# Mutating a nanobody against TerA

The target was the bacterial tellurium resistance protein TerA, or possibly one domain of it: MTLAKSGDKRTVSLAKGGGNQPIHVNLNWNQQGGTRKRGLFSSGSTAPDLDLGCMYQMKDGSKGVIQPLGNRFGSRTAAPFIYLDKDDRSGASSDGENLYVLRPDLIHRVMVFAMIYEGANDFGSVGGRMTLKDQSGAETEIYLNNPSSNRTFCSVCLIEEASGDLTITKEERYFSGHSDADNYYRFGFRWTAGSK

The starting nanobody was: QVQLQESGGGLVQAGGSLRLSCAASGSSLSIYNVGWYRQAPGKQRELVAAIQVDDDTRYANSVKGRFTISRDNAANTVYLQMNSLKPEDTAVYYCNVNRDDDDPFGDDYWGQGTQVTVSS

Here is the predicted structure of the unmutated complex.
């Protein structure tokens, strides 16, 4: 199932009592895309490199950020039970990045984001695509293909608890960084110097 | 507030081993994600090994199978065992800690670093 427009929604039922089924988010992109330089050629040929992450708020009120930047990969066995499975970036990975929400029953809301780490100036040339597999095994696909000059942060989707179920909303909103996105979504983080 | 002190660096022949230590004071390391970073001259600092609060470990591809990160909560110390060292491993190695809270970038603490030099 593809969510085509910003604001499109899909409901995911939590009625099945198998609380051990994760929500699986995959982010992938085109390794040949981006703003490769020619002429005064930059050595090292940097392909686009995107990071997958999320801002989360749990039902108990706890909140945080999961992302590779700053060694914040999350945990399988302790709160928040959200886990990022990227080991490293060798430039040859074809599987993209993977984030698992292991306890969907405990979340209040999760904003899934993609960020360009290097190799592109915006999302228009990277062929970004996100696939979310819910607890039923149903898949939702969101494309990140809207140019937004100098905006390297994309809120891809918002997963929210509503009356015992989850709602997945396509966001595809572009920001200058974490604090700009948080101003819009109002998680209420403090953003010390060094945040993008 | 946490203070971190690295030790165990030095000069070693290629193929040799070193064990780095990161001793913490002011707070227990058990509540932090811990990372070992390195920075070679003219390069950006890079994460080489990490251990999360649940003891899940991660390694850069360049060090997998050669480096092992571990934590000793009784000693409030994290270690990096470095085996089969190569000249490319020459760098200043830094210990870093963080934890999830309402300031995702504000609670990173860094040690002063320890030099590792691998001669061929």
């Amino acid at each position: 199932m593809t969510l085509a427009k910003s604001g499109d929604k899909r409901t995911v039922s939590l009625a099945k009592g198998g609380g051990n089924q994760p929500i699986h988010v995959n982010l992938n992109w085109n390794q040949q895309g981006g703003t490769r330089k020619r002429g005064l050629f930059s050595s090292g040929s940097t392909a686009p490199d995107l990071d997958l992450g999320c801002m989360y708020q749990m039902k108990d009120g706890s909140k945080g950020v999961i992302q590779p930047l700053g060694n914040r990969f999350g945990s399988r066995t302790a709160a928040p039970f959200i886990y990022l499975d990227k080991d490293d970036r060798s430039g040859a990975s074809s599987d993209g990045e993977n984030l698992y929400v292991l306890r969907p029953d405990l979340i209040h809301r999760v904003m899934v984001f993609a960020m360009i780490y290097e190799g592109a100036n915006d999302f228009g040339s990277v062929g970004g695509r996100m696939t979310l597999k819910d607890q039923s095994g149903a898949e939702t696909e969101i494309y990140l293909n809207n140019p937004s000059s100098n905006r390297t942060f994309c809120s891809v989707c918002l997963i929210e608890e509503a009356s015992g179920d989850l709602t997945i909303t396509k966001e595809e909103r572009y920001f200058s960084g974490h604090s700009d996105a948080d101003n819009y979504y109002r998680f209420g983080f403090r953003w010390t110097a060094g945040s993008k | 507030q946490v203070q971190l002190q690295e030790s165990g660096g030095g000069l070693v022949q290629a193929g040799g081993s070193l064990r780095l230590s990161c001793a913490a004071s002011g707070s227990s390391l058990s509540i932090y994600n811990v990372g070992w970073y390195r920075q070679a001259p003219g390069k950006q600092r890079e994460l080489v090994a990490a251990i999360q609060v649940d003891d899940d470990t991660r390694y850069a591809n360049s060090v997998k199978g050669r480096f092992t990160i571990s934590r000793d909560n009784a000693a409030n110390t994290v270690y990096l065992q470095m085996n089969s060292l190569k000249p490319e491993d020459t760098a200043v190695y830094y210990c870093n800690v963080n934890r999830d809270d309402d300031d995702p970038f504000g609670d990173d603490y860094w040690g002063q670093g320890t030099q590792v030099t691998v001669s061929s």

The site on TerA was mostly loops and strands. It took in Tyr56, the stretch from Lys63 to Pro80, a segment from Tyr83 to Asp88, and the Phe189 to Thr192 loop, with His178 on a helix. The nanobody met it mainly through its CDR2 and CDR3 loops.

Every structure and outcome here was predicted by computer, and none was tested in the lab. Each round mutated the best design so far, called the template. Residues are numbered sequentially along each chain, not by an antibody scheme.

Round 1. Glycine went in place of Asp56, a CDR2 residue that hydrogen-bonded to TerA's Tyr83. Predicted affinity fell sharply, and the variant could not be placed on the target reliably. Glycine has no side chain to accept that bond, and it may also have loosened the loop.

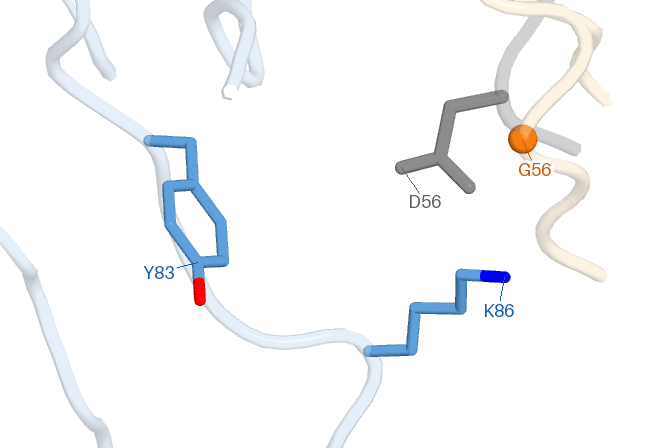
Glycine in place of Asp56 near Tyr83 and Lys86, with the old side chain in gray, the new residue in orange and the target's residues in blue. Throughout, dashed lines are the polar contacts of just the one model drawn; the description keeps to bonds found in a majority of the models.

Round 2. Tryptophan went in place of Asp101 in CDR3, which only grazed the target's Lys63, Gly64 and Phe189. The modelled interaction lost a great deal of strength against the template, and no convincing complex emerged. A lightly touching position need not have room to spare, and the large indole ring probably did not fit.

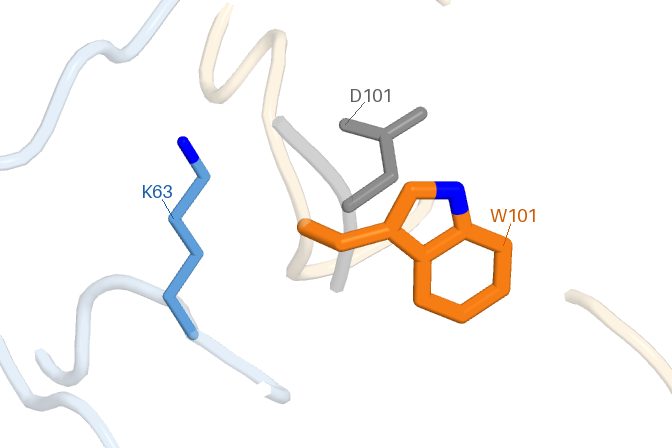
Tryptophan in place of Asp101, beside the target's Lys63.

Round 3. Serine went in place of the same Asp101, at the edge of TerA's Lys63, Gly64 and Phe189. Predicted affinity went up, and this variant became the template. Serine touched those residues just as lightly, but the neighbouring Asp102 now packed against the target's Lys63. Trimming a side chain and a charge from a run of four aspartates may have let CDR3 settle better.

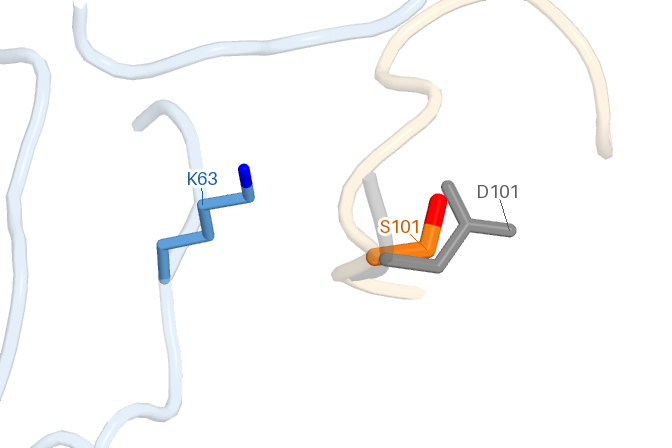
Serine in place of Asp101, shown with TerA's Lys63.

Round 4. Asparagine went in place of Ala50, a CDR2 residue that brushed the target's Asn71. The computed outcome was strongly negative for binding, with no dependable arrangement of the two proteins. The larger, polar side chain may have crowded Asn71, which the nanobody's Gln52 and Asn98 held by hydrogen bonds in the starting design.

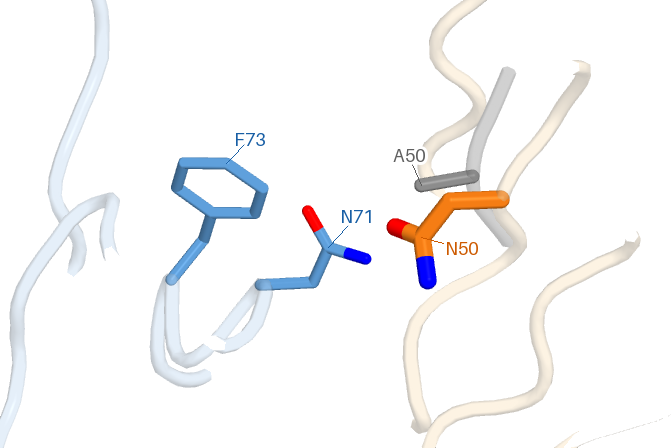
Asparagine in place of Ala50, near the target's Asn71 and Phe73.

Round 5. Aspartate went in place of Thr57 in CDR2, and asparagine in place of Asp103 in CDR3. Thr57 had no lasting contact with TerA, while Asp103 lay against its Arg190. With both mutations in, predicted affinity rose, and the pair was carried into the template. Asp57 made a backbone hydrogen bond to the target's Lys86, and Asn103 still lay against Arg190. Nearby, the nanobody's Arg58 gained a hydrogen bond to the backbone of TerA's Asp85, and Asp102 formed a salt bridge with Arg190. Both loops seemed better seated, though neither mutation could be credited alone.

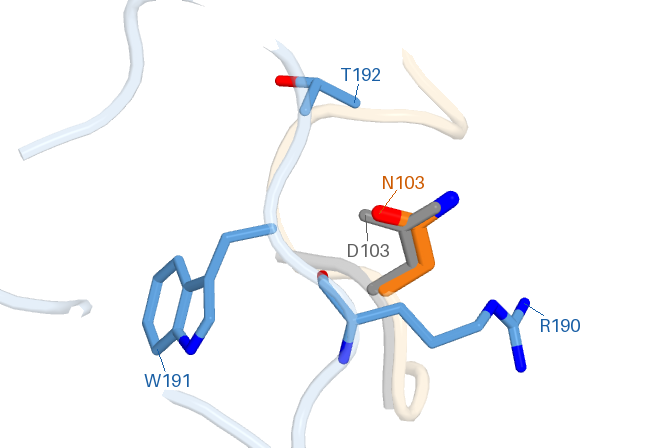
Asparagine in place of Asp103, beside the target's Arg190, Trp191 and Thr192.

Round 6. Phenylalanine went in place of Arg58 in CDR2. The arginine packed against TerA's Phe73 and Lys86 and hydrogen-bonded to the backbone of Leu84 and Asp85. The predicted interaction was far weaker than the template's, and the variant found no reliable position. An aromatic ring can pack, but it cannot donate hydrogen bonds to backbone carbonyls as arginine does, which was probably the crucial loss.

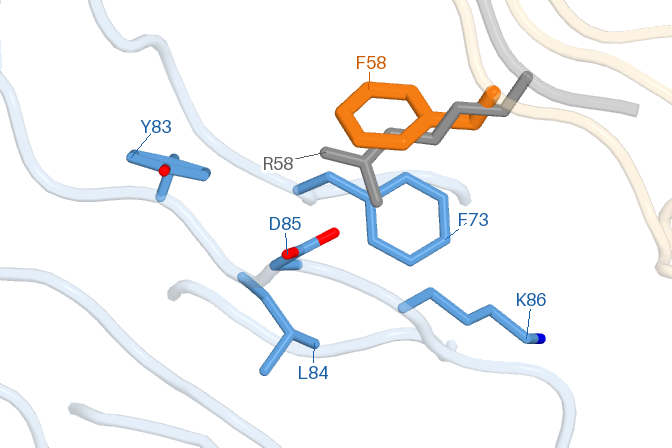
Phenylalanine in place of Arg58, with the target's Phe73 and Tyr83 to Lys86.

Round 7. Phenylalanine in place of Arg58 was paired with glutamate in place of Asp102. Arg58 held TerA's Phe73 and Leu84 to Lys86, while Asp102 engaged Arg190 through a salt bridge and a backbone-to-backbone hydrogen bond. Predicted affinity went down steeply, again without a trustworthy complex. Phe58 had been enough for that by itself, so the round showed only that the longer acid at 102 did not rescue it.

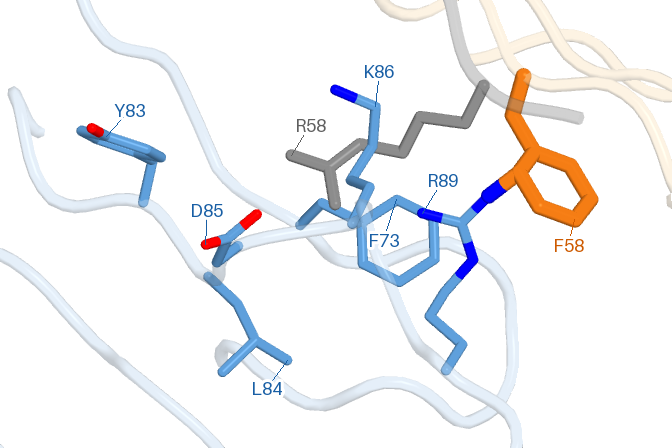
Phenylalanine in place of Arg58, shown with TerA's Phe73, Tyr83 to Lys86, and Arg89.

Round 8. Threonine went in place of Ser101, which skimmed the target's Lys63, Gly64 and Phe189, and aspartate in place of Asn103, which packed on Arg190. Against the template, the computed result was far worse for binding. Thr101 kept the same faint contacts, and Asp103 stayed on Arg190 while adding hydrogen bonds to TerA's Thr192, including its backbone. These contacts did not explain the drop, which could have come from either mutation or both.

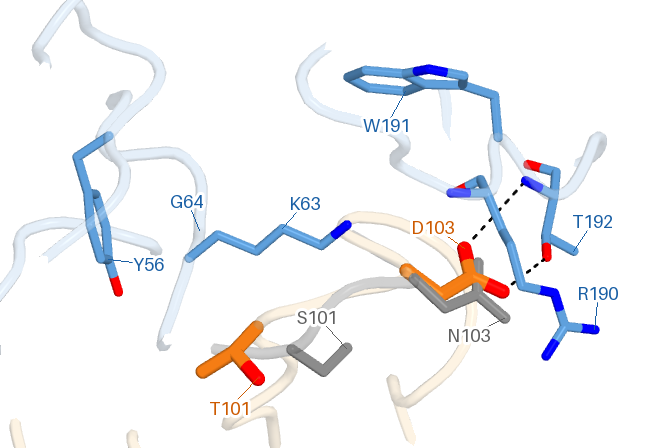
Threonine in place of Ser101 and aspartate in place of Asn103, with the target's Tyr56, Lys63, Gly64 and Arg190 to Thr192.

Round 9. Aspartate went back in place of Ser101, the light contact with TerA's Lys63, Gly64 and Phe189. With this mutation alone, predicted affinity fell, so the template kept its serine. Aspartate grazed the same residues, leaving no visible cause. The result did agree with round 3, and suggested that a nearby lysine is not reason enough to use an acid when no salt bridge forms.

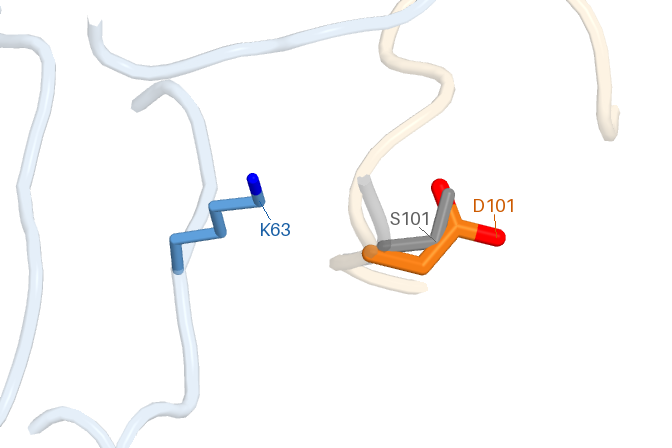
Aspartate in place of Ser101, next to the target's Lys63.

Round 10. Tyrosine went in place of Asp54 in CDR2. The aspartate sat against TerA's Ser75 and hydrogen-bonded both to it and to the backbone of Arg76. The modelled interaction lost much of the template's strength, and no credible binding arrangement was found. A short carboxylate suits a loop offering hydroxyl and backbone NH groups, and tyrosine's long ring probably could not reproduce that fit.

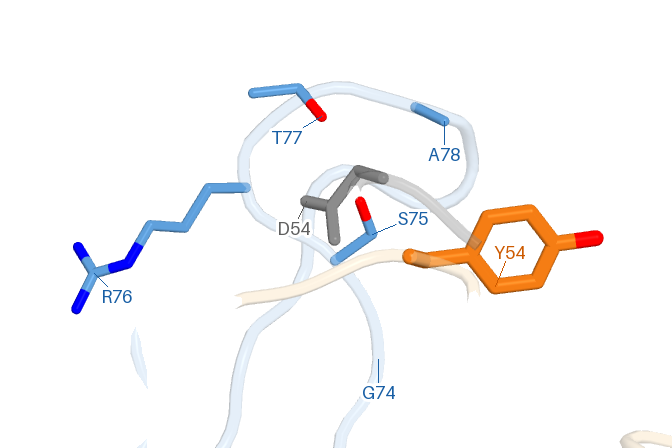
Tyrosine in place of Asp54, along the target's Gly74 to Ala78.

Round 11. Leucine went in place of Asp54, the partner of the target's Ser75 and Arg76. Predicted affinity went far down, and the variant's placement was uncertain. Leucine is much closer to aspartate in shape, but its side chain cannot hydrogen-bond. That pointed to the lost polar contacts as a problem beyond bulk.

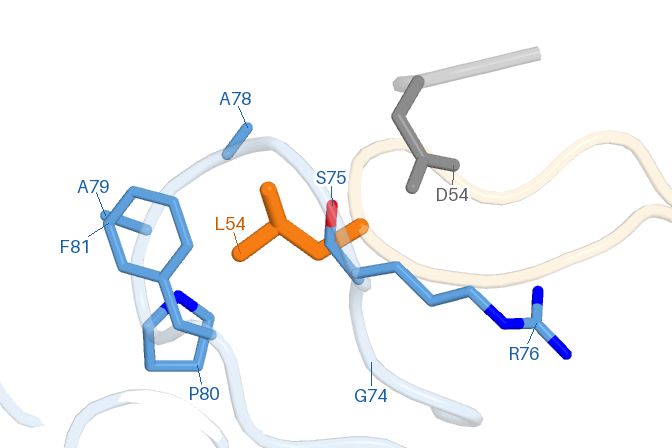
Leucine in place of Asp54, with the variant laid onto the earlier design's pose near TerA's Gly74 to Arg76 and Ala78 to Phe81.

Round 12. Leucine went in place of Asp100, a CDR3 residue that hydrogen-bonded to TerA's Tyr56. The computed outcome was positive for binding, and the variant became the template. The hydrogen bond was gone, but Leu100 packed against the target's Ile66, Arg72 and Pro80. Together with the hydrocarbon stem of the arginine, the isoleucine and proline offer a greasy surface, and covering it was probably worth more than the polar contact.

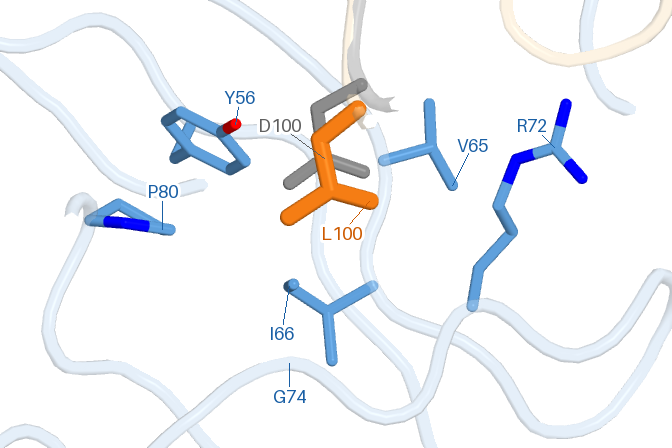
Leucine in place of Asp100, among the target's Tyr56, Val65, Ile66, Arg72, Gly74 and Pro80.

Round 13. Tyrosine went in place of Asp54 on the new template, where the aspartate still held TerA's Ser75 and the Arg76 backbone. Predicted affinity fell heavily, with no reliable complex, as in round 10. The better packing in CDR3 apparently could not make up for losing this CDR2 anchor.

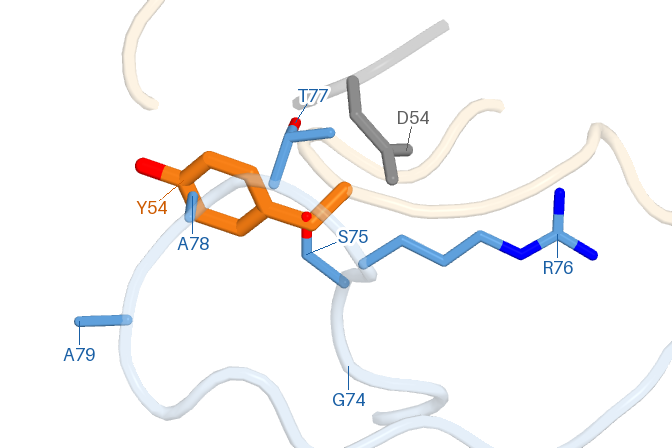
Tyrosine in place of Asp54, with the variant overlaid on the earlier design's pose beside the target's Gly74 to Ala79.

Round 14. Asparagine went in place of Asp54, which bonded to the target's Ser75 and Arg76, and alanine in place of Ser101, which lightly met Lys63, Gly64 and Phe189. The double variant's predicted interaction was far weaker than the template's, and its position was unresolved. Asparagine keeps aspartate's size but loses the charge and trades an acceptor for a donor, so even this small change may have been too much. Alanine was never tried alone, however, and could have contributed.

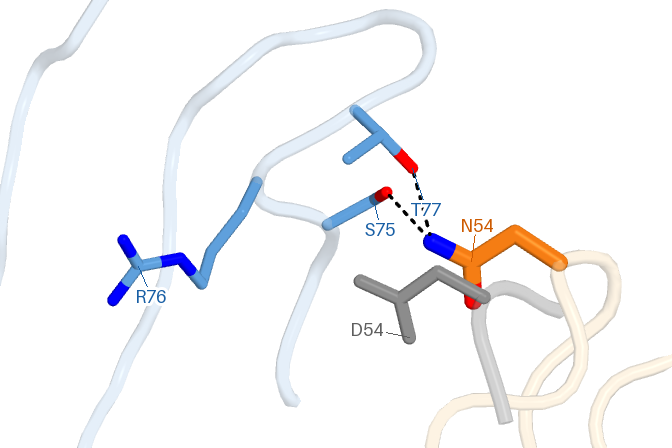
Asparagine in place of Asp54, near TerA's Ser75, Arg76 and Thr77.

Round 15. Asparagine went in place of Pro104 in CDR3. The proline nestled against TerA's Val65, Phe189 and Trp191, and its backbone hydrogen-bonded to Arg72. Predicted affinity went down by a wide margin. Asn104 only brushed Arg190, and the interface rearranged. The nanobody's Phe105 moved onto Val65, Asn103 took over the backbone bond to Arg190 from Asp102, and Gln52 bonded to the backbone of the target's Phe73. Asp102 also left TerA's Lys63, and the framework's Leu47 left Asn71. Proline had probably both filled a hydrophobic patch and held the loop in shape.

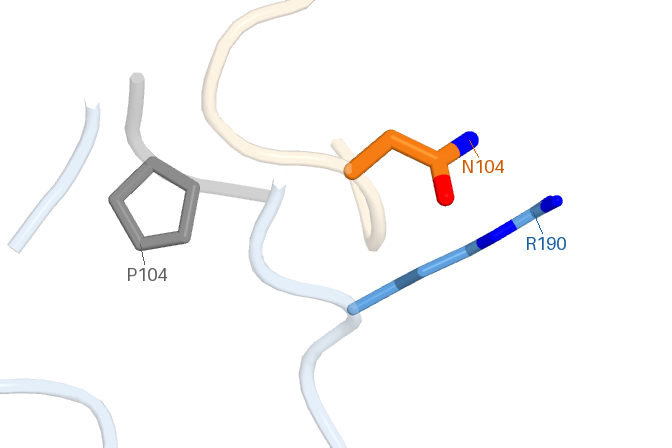
Asparagine in place of Pro104 near the target's Arg190, with the old binder laid onto the new pose.

The best design overall came from round 12, carrying Asp57, Leu100, Ser101 and Asn103. Its interface was modelled with confidence, and it was predicted to bind far better than the starting nanobody.

Its sequence was: QVQLQESGGGLVQAGGSLRLSCAASGSSLSIYNVGWYRQAPGKQRELVAAIQVDDDDRYANSVKGRFTISRDNAANTVYLQMNSLKPEDTAVYYCNVNRLSDNPFGDDYWGQGTQVTVSS

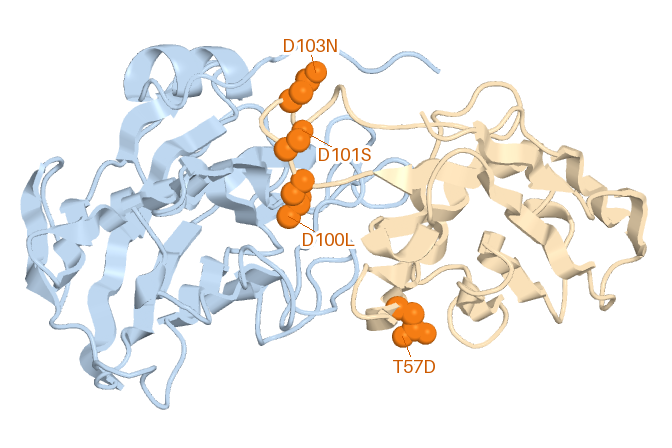
The whole final complex, with TerA in pale blue, the nanobody in pale orange and the side chains that differ from the start as orange spheres.

For this site, the predictions favored a polar CDR2. They called for aspartate at 54, facing TerA's Ser75 and Arg76, and arginine at 58, reaching the Leu84 and Asp85 backbone. Aspartates at 56 and 57 both engaged the target's Lys86 in the best design, and position 50 did better with a small alanine.

In CDR3, they favored nonpolar side chains on TerA's hydrophobic patches: leucine at 100 against Ile66 and Pro80, and proline at 104 against Val65, Phe189 and Trp191. Phe105 extended that packing to the target's His178, while Asp102 and Asp108 paired with its Arg190 and Arg72, though none of these three was mutated alone. Serine did best at 101, and asparagine at 103 helped as part of a pair with Asp57.

The predictions argued against bulk at 50 or 101, glycine at 56, hydrophobic replacements at 54 or 58, and asparagine at 104. Overall, they favored removing surplus acids from CDR3 while preserving the charged anchors of CDR2.